Mutating a minibinder against a bacterial RimI-like acetylase

An arginine projects from a loop of the target, a bacterial ribosomal protein S18 acetylase RimI-like enzyme, into a cluster of acidic side chains on a 64-residue minibinder. Every structure and outcome described here is computed, so all statements about binding are predictions without measurements behind them.

Target sequence: MRIEQVTLATSALIDSLCDLLIDSVHGGAAVGFLAPLVPTEAAAYWREVFGKLSAHQVLFVARHRGKVLGAVQLALCERDDGRHRAEVQKLLVLSTCQGQGLATMLMRELETFALAQGRQLLVLGADAGSKADSVYRHLGWQHAGEIPAYTKCPCGELHATAYFYKQLAALDTGR

Starting binder sequence: SEREEFADELFDVLLASGGRRRDFMRMIPEAYRRAGLEHLREDPEFQRALREFIEKQKDMLRED

Predicted structure:
Amino acid sequence: MRIEQVTLATSALIDSLCDLLIDSVHGGAAVGFLAPLVPTEAAAYWREVFGKLSAHQVLFVARHRGKVLGAVQLALCERDDGRHRAEVQKLLVLSTCQGQGLATMLMRELETFALAQGRQLLVLGADAGSKADSVYRHLGWQHAGEIPAYTKCPCGELHATAYFYKQLAALDTGR
Amino acid sequence: SEREEFADELFDVLLASGGRRRDFMRMIPEAYRRAGLEHLREDPEFQRALREFIEKQKDMLRED
């Protein structure tokens, strides 16, 4: 198994990413889709993601024997007043691989990359009380608060979104 | 390559063990066998590859 940054959309990579997304959504993950999610919709999403990849929008995948077991995106803030921060997006782990530390490996790879890009603060939002919420608390992310009814889950219900942050290096917050 | 195939078999064994360190360690001979490398269990290159795999996958291995 390897964790790698991907930049080129191949048919095999897109198909495996579609399987990952569909698995996550049908398992109840609040990742921006309602259930059911069909393959053509999943493929359209991933093609859009690949079309937006740049120096400031990156995609990491965990692959084993050609199969994507997990994925995560990082948006590097391009605002002049925000070049010290980045946002973690769409952490996905295949349901058969959950609870085995794969999310931890993906997040650590992403933190290493963010530091190398001069980013000192990471932020994210996650479905409150979800498995993703538990992962971030385990990884030592700080809970910043919740916004009620922020996200519609795949079932159609409104859920609160919990916001987290992690400081990767000492921030110069002034004196 | 033989190193890549060994690493792939080690990962399949890791998944089969559920990430439990004791069960993984017990199944390492199976990874050698599946890769066709059982004659190289004492080979320093493959012993190093195994140690590198364990360090690289430490977040997926948990104490029993």

That arginine is the target's Arg65. The binder's first helix lies against it and the neighbouring His64, Leu69 and Met1. The binder's third helix meets the target's Gln100 and Gly101 in a loop, and Thr104, Met105 and Arg108 in a helix. Each round mutates the reference, meaning the best design so far, which is initially the starting binder. Mutations always refer to the binder.

Round 1. F6L, R48E and D59E go in together. Phe6 and Arg48 have no lasting target contact, while Asp59 rests against the target's Thr104 and Arg108, forming a salt bridge with the latter. Under this variant, interaction with the target is predicted to be essentially unaffected. Glu59 keeps the bridge and touches Thr104 and Met105, while the binder's Gln57 loses Met105. Leu6 and Glu48 stay clear of the target. The preserved charge pair may explain the tie, and the reference stands.

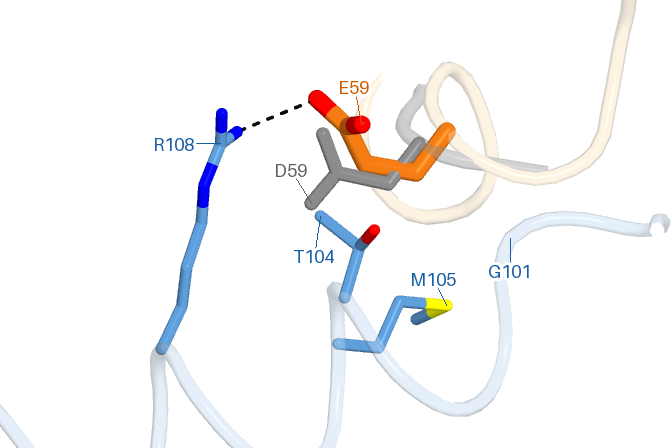
D59E with target Gly101, Thr104, Met105 and Arg108; close-ups show the old side chain in gray, the new one in orange and target residues in blue. Each close-up shows one of several predicted models, with close polar atoms joined by dashes; the text counts only contacts that most of the models share.

Round 2. F11V replaces a first-helix ring that sits against the target's Met1, His64 and Leu69. Note on F11V: predicted binding goes down. The variant cannot be placed reliably on the target and is dropped. Valine is probably too short to cover this largely nonpolar patch.

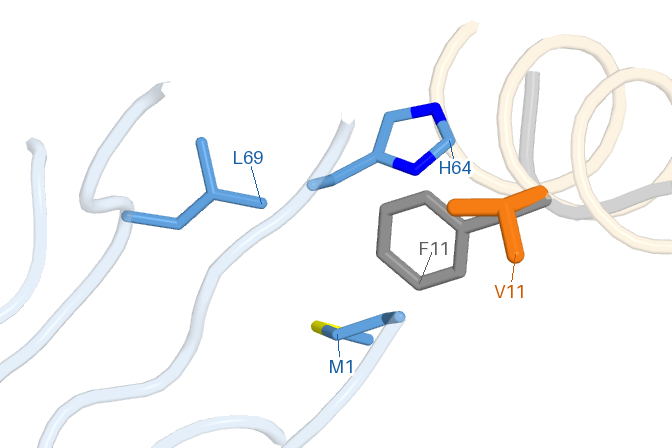
F11V with target Met1, His64 and Leu69.

Round 3. E5R reverses the charge of a first-helix glutamate that forms a salt bridge with the target's Arg65. Our model suggests that E5R has little effect on recognition of the target. Arg5 finds no stable partner, and the reference stays. The bridge seems dispensable, perhaps because the binder's Glu9 and Asp12 also pair with Arg65.

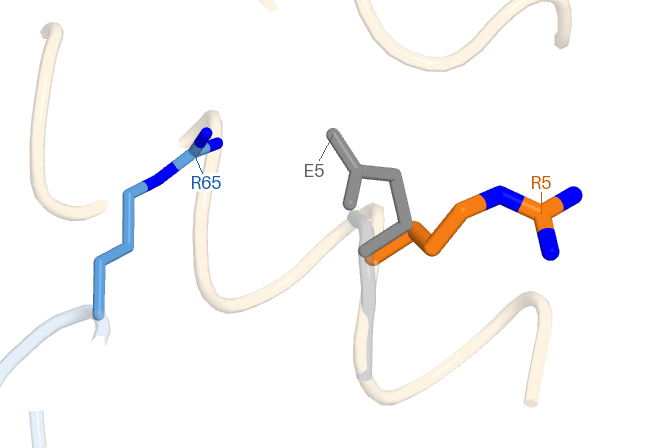
E5R with target Arg65.

Round 4. D12L replaces a first-helix aspartate that hydrogen-bonds to the target's His64 and pairs with Arg65. For D12L, predicted binding to the target is lower. No dependable binding geometry emerges, and the mutation is discarded. Leucine can make neither polar interaction, which likely accounts for the loss.

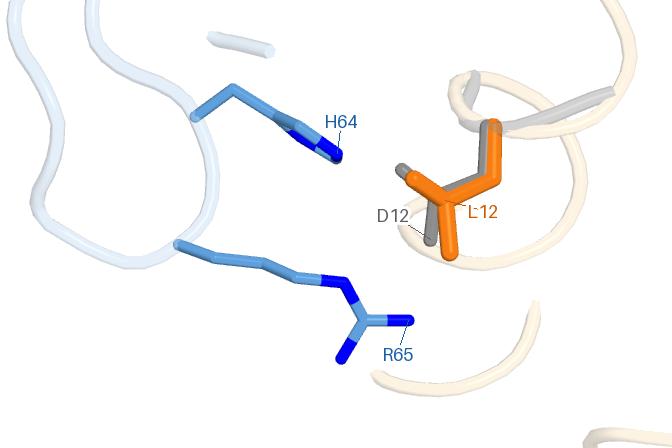
D12L, overlaid on the reference pose, with target His64 and Arg65.

Round 5. Change: Q57H, where a third-helix glutamine leans on the target's Met105. Predicted effect on the binder's hold on the target: tighter. His57 keeps that contact, and the binder's Lys56 gains a hydrogen bond to the backbone of the target's Met1. The ring may sit better against methionine and help position its neighbour. Q57H enters the reference.

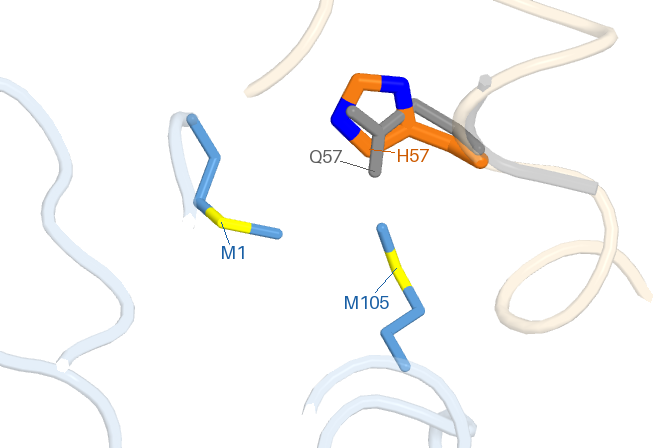
Q57H with target Met1 and Met105.

Round 6. E5A, L15I and D59S are combined. Glu5 pairs with the target's Arg65, Leu15 grazes Cys97 and Gln100, and Asp59 contacts Thr104 and pairs with Arg108. Under this variant, the modelled interaction is disfavoured. Its placement is uncertain, and the reference is kept. Removing salt bridges from both helices could be responsible, although round 3 suggests Glu5 matters little and no mutation is isolated here.

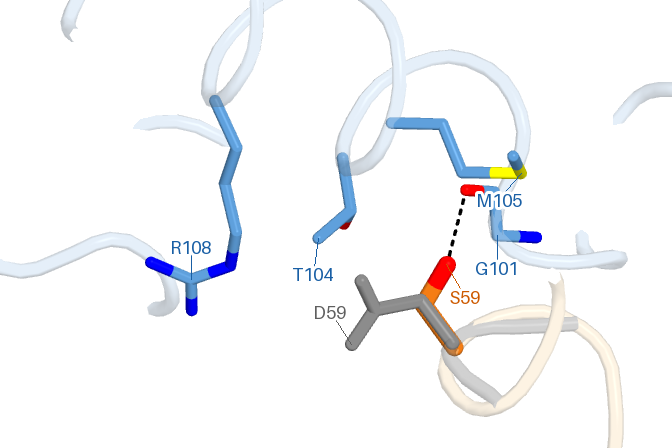
D59S with target Gly101, Thr104, Met105 and Arg108.

Round 7. The mutations are F11R, L15F and M60Q. Phe11 covers the target's Met1, His64 and Leu69, Leu15 skims Cys97 and Gln100, and Met60 nestles among Gln100, Gly101, Leu102 and Met105. Note on this trio: predicted binding goes down sharply. The model settles on no trustworthy complex, and the set is dropped. Polar groups at two hydrophobic contact positions are a plausible cause, but their share cannot be separated from that of L15F.

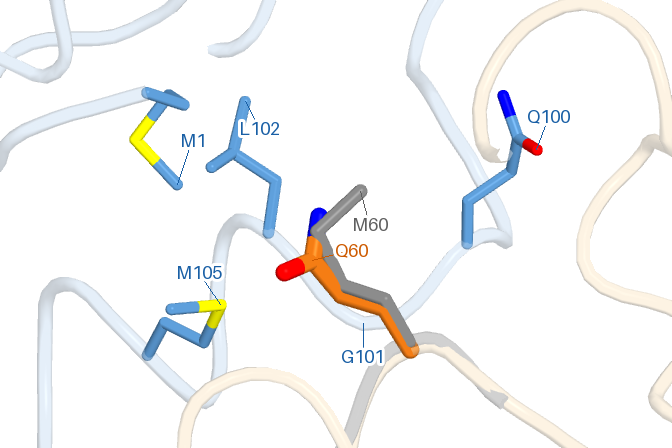
M60Q, overlaid on the reference pose, with target Met1, Gln100, Gly101, Leu102 and Met105.

Round 8. H57M replaces the histidine resting on the target's Met105. Our model suggests that H57M enhances recognition of the target. Met57 touches the target's Met1 as well as Met105, so a flexible, nonpolar chain appears well suited to spanning these methionines. H57M is carried forward.

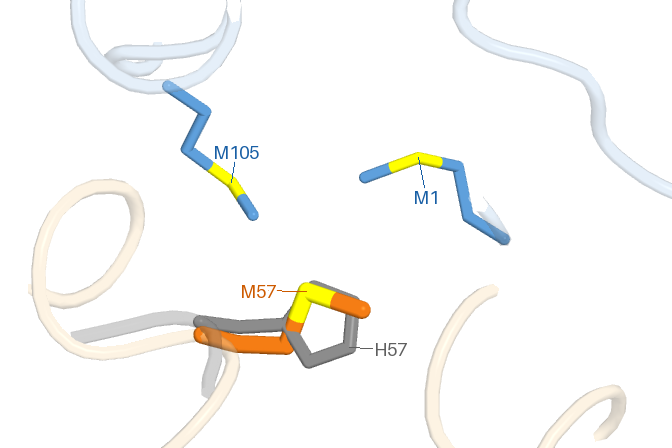
H57M with target Met1 and Met105.

Round 9. M60H changes the third-helix methionine lodged against the target's Gln100, Gly101, Leu102 and Met105. For M60H, predicted binding is much lower. The binder has no well-defined position, and the reference stays. A rigid, polar ring probably cannot follow this surface as methionine does, and glycine offers it no side chain to pair with.

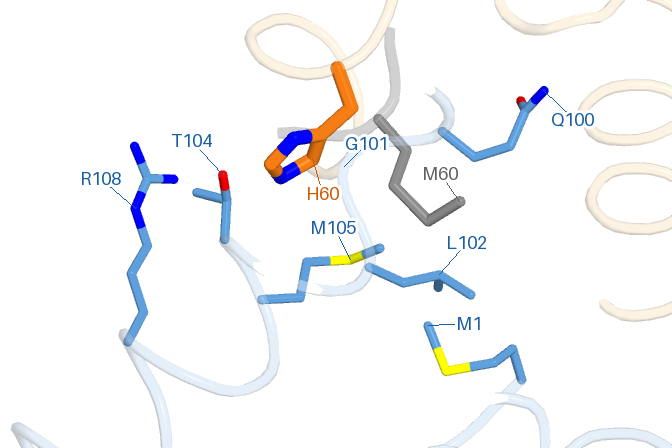
M60H with target Met1, Gln100, Gly101, Leu102, Thr104, Met105 and Arg108.

Round 10. Change: M57F, D59N and M60H. Met57 spans the target's Met1 and Met105, Asp59 meets Thr104 and Arg108, and Met60 lies against Gln100 to Leu102 and Met105. Predicted effect on the binder's hold: far looser. The arrangement is again unreliable, and nothing is kept. M60H alone produces a large loss, so this round says little about Phe57 or Asn59.

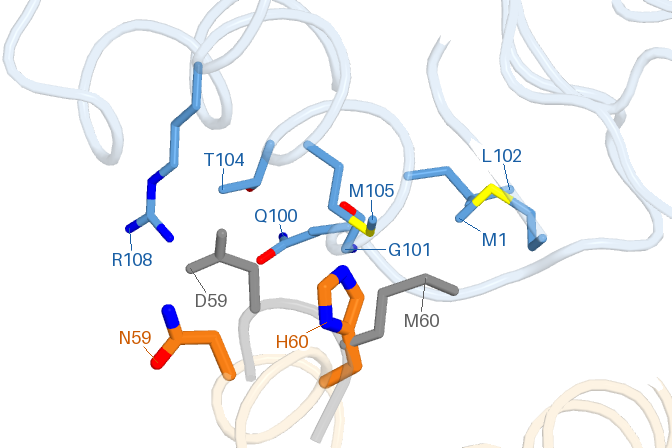
M60H and D59N with target Met1, Gln100, Gly101, Leu102, Thr104, Met105 and Arg108.

Round 11. K56Y replaces the third-helix lysine that hydrogen-bonds to the backbone of the target's Met1. Under the K56Y variant, interaction with the target is predicted to be favoured. Tyr56 bonds instead to the backbone of Ile3, in a target strand, and lies against Met105. Tyrosine's combination of a hydroxyl and a broad ring likely suits a spot where exposed backbone adjoins a nonpolar side chain. K56Y joins the reference.

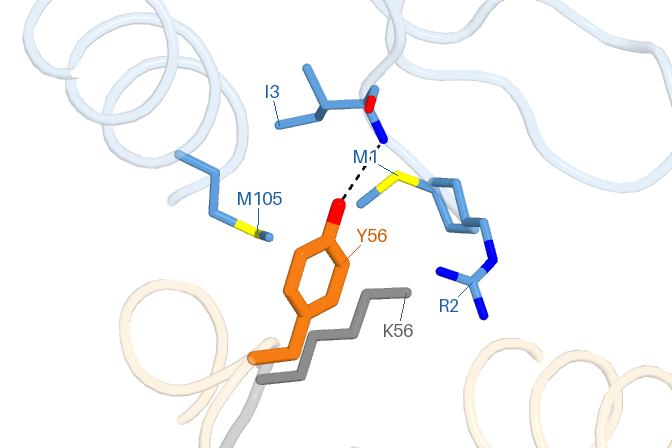
K56Y with target Met1, Arg2, Ile3 and Met105.

Round 12. R48E is tried alone, at a third-helix position with no persistent target contact. Note on R48E: predicted binding stays put. Glu48 does not engage the target either, so the charge is presumably too remote to matter. The reference keeps Arg48.

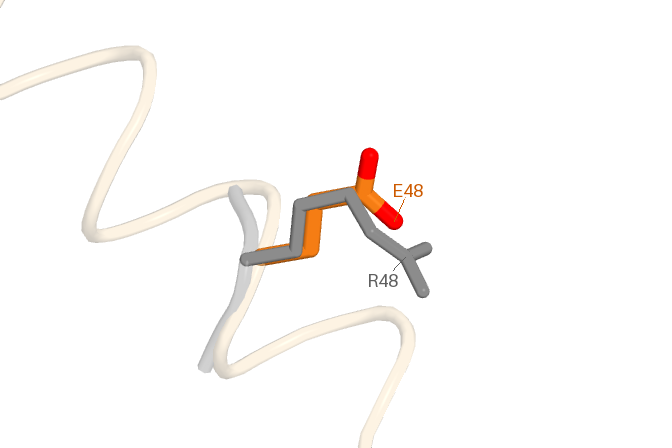
R48E, with no target residue near enough to draw.

Round 13. M57H, D59Y and L61I arrive together. Met57 touches the target's Met1 and Met105, Asp59 touches Thr104 and pairs with Arg108, and Leu61, in a loop, has no regular contact. Our model suggests that the combination enhances recognition. His57 retains both methionine contacts and hydrogen-bonds to the Met1 backbone. Tyr59 lies across Thr104, Met105 and Arg108, trading the salt bridge for a hydrogen bond to Arg108, while Ile61 stays off the target. Broader coverage of the target helix may contribute, especially as histidine earlier trailed methionine at 57, but no single mutation can be credited. All three enter the reference.

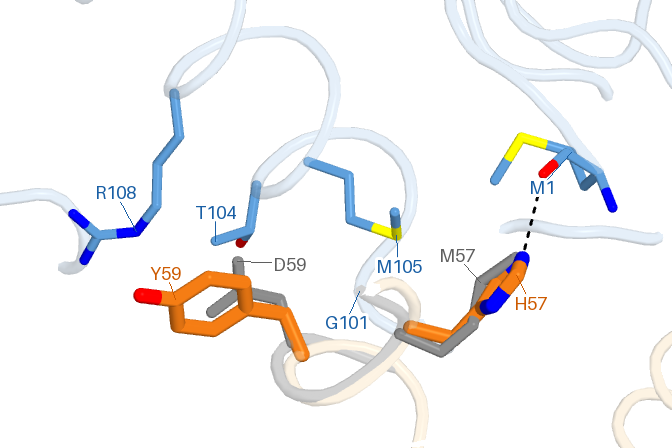
D59Y and M57H with target Met1, Gly101, Thr104, Met105 and Arg108.

Round 14. E5Q, D12H and Y59W are combined. Glu5 and Asp12 pair with the target's Arg65, Asp12 also bonds to His64, and Tyr59 covers Thr104, Met105 and Arg108. For this set, predicted binding is much lower. No convincing placement is found, and the reference stands. Round 4 makes the loss of Asp12 a suspect, though this round alone cannot assign the cause.

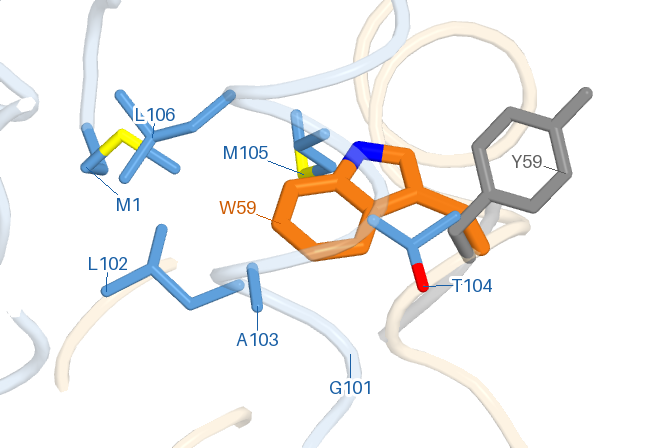
Y59W, overlaid on the reference pose, with target Met1 and Gly101 through Leu106.

Round 15. Change: Y59W alone, replacing the ring that covers the target's Thr104, Met105 and Arg108 and hydrogen-bonds to Arg108. Predicted effect on the binder's hold: neither tighter nor looser. Trp59 touches the same residues without the hydrogen bond, suggesting that aromatic coverage is enough. This also points to the first-helix mutations as the likely trouble in round 14. The reference retains Tyr59.

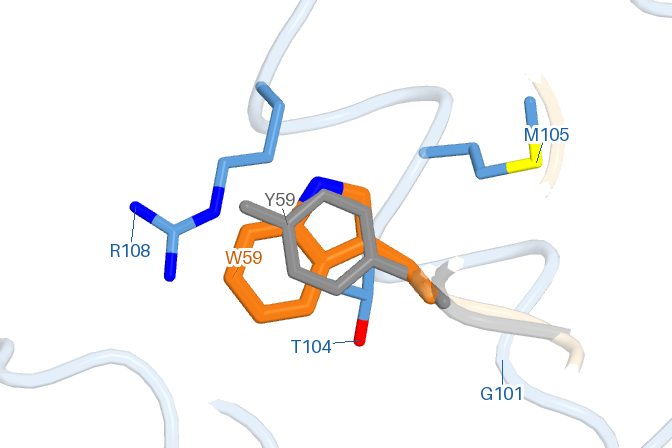
Y59W with target Gly101, Thr104, Met105 and Arg108.

Round 16. The mutations are E9Q, Y56E and Y59K. Glu9 pairs with the target's Arg65, Tyr56 contacts Arg2, Met105 and the Ile3 backbone, and Tyr59 lies over Thr104, Met105 and Arg108. Under this variant, the modelled interaction is strongly disfavoured. The binder cannot be positioned with any certainty, and the set is discarded. Losing both rings, removing a salt bridge and placing lysine near Arg108 could each contribute.

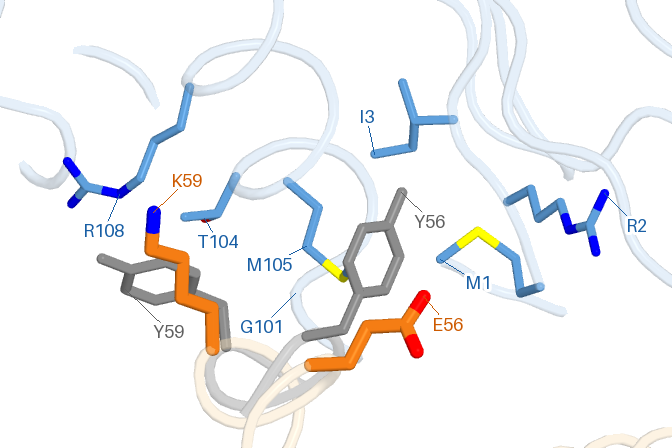
Y59K and Y56E with target Met1, Arg2, Ile3, Gly101, Thr104, Met105 and Arg108.

Round 17. Y56R replaces the tyrosine that rests against the target's Arg2 and Met105 and bonds to the Ile3 backbone. Note on Y56R: predicted binding goes down. Arg56 brings a positive charge close to Arg2 and loses the tyrosine's contacts. Repulsion and lost packing probably both count, consistent with lysine also trailing tyrosine here. The reference is unchanged.

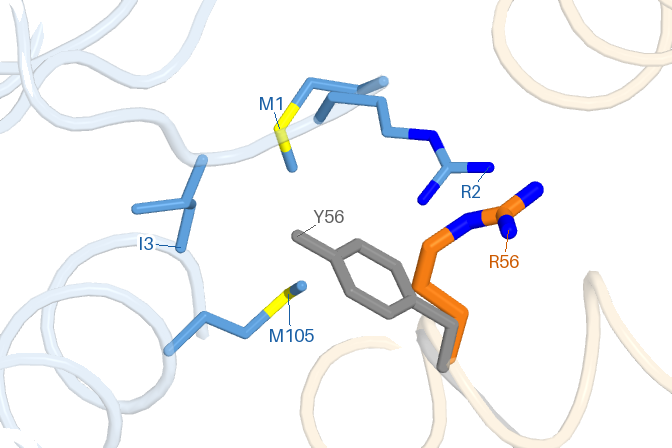
Y56R with target Met1, Arg2, Ile3 and Met105.

The best design is the reference from round 13, carrying K56Y, Q57H, D59Y and L61I. It is predicted to bind far better than the starting binder, and its interface is modelled with confidence.

Final binder sequence: SEREEFADELFDVLLASGGRRRDFMRMIPEAYRRAGLEHLREDPEFQRALREFIEYHKYMIRED

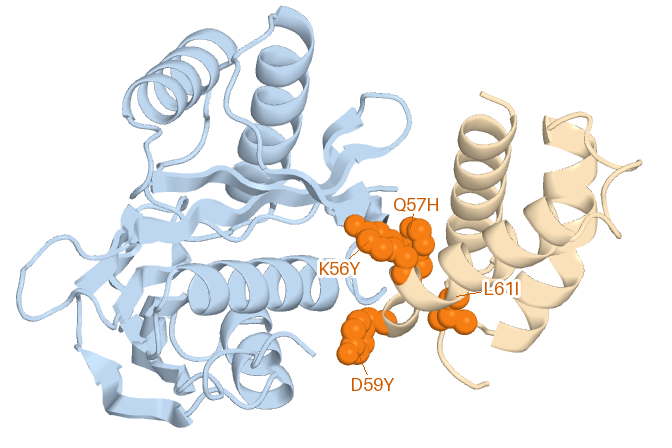
The whole final complex, with the target in pale blue, the binder in pale orange and side chains that differ from the start as orange spheres.

On the binder's first helix, the predictions favour a large hydrophobic ring at 11, against the target's Met1, His64 and Leu69, and aspartate at 12, where it serves both His64 and Arg65. The binder's Glu5, Asp8 and Glu9 complete the acidic cluster around Arg65, although Glu5 appears replaceable.

On the third helix, they favour side chains that gather around the target's Met105. These are tyrosine at 56, reaching the Ile3 backbone; histidine or methionine at 57, reaching Met1; tyrosine or tryptophan at 59, extending over Thr104 and Arg108; and flexible methionine at 60, against Gln100 to Leu102. The advantage of a ring over aspartate at 59 is seen only alongside other mutations.

The predictions argue against shrinking the binder's Phe11, making Asp12 nonpolar, putting a polar ring in place of Met60, or setting a positive charge at 56 beside the target's Arg2. Reversing the charge at 48, away from the interface, offers no predicted gain.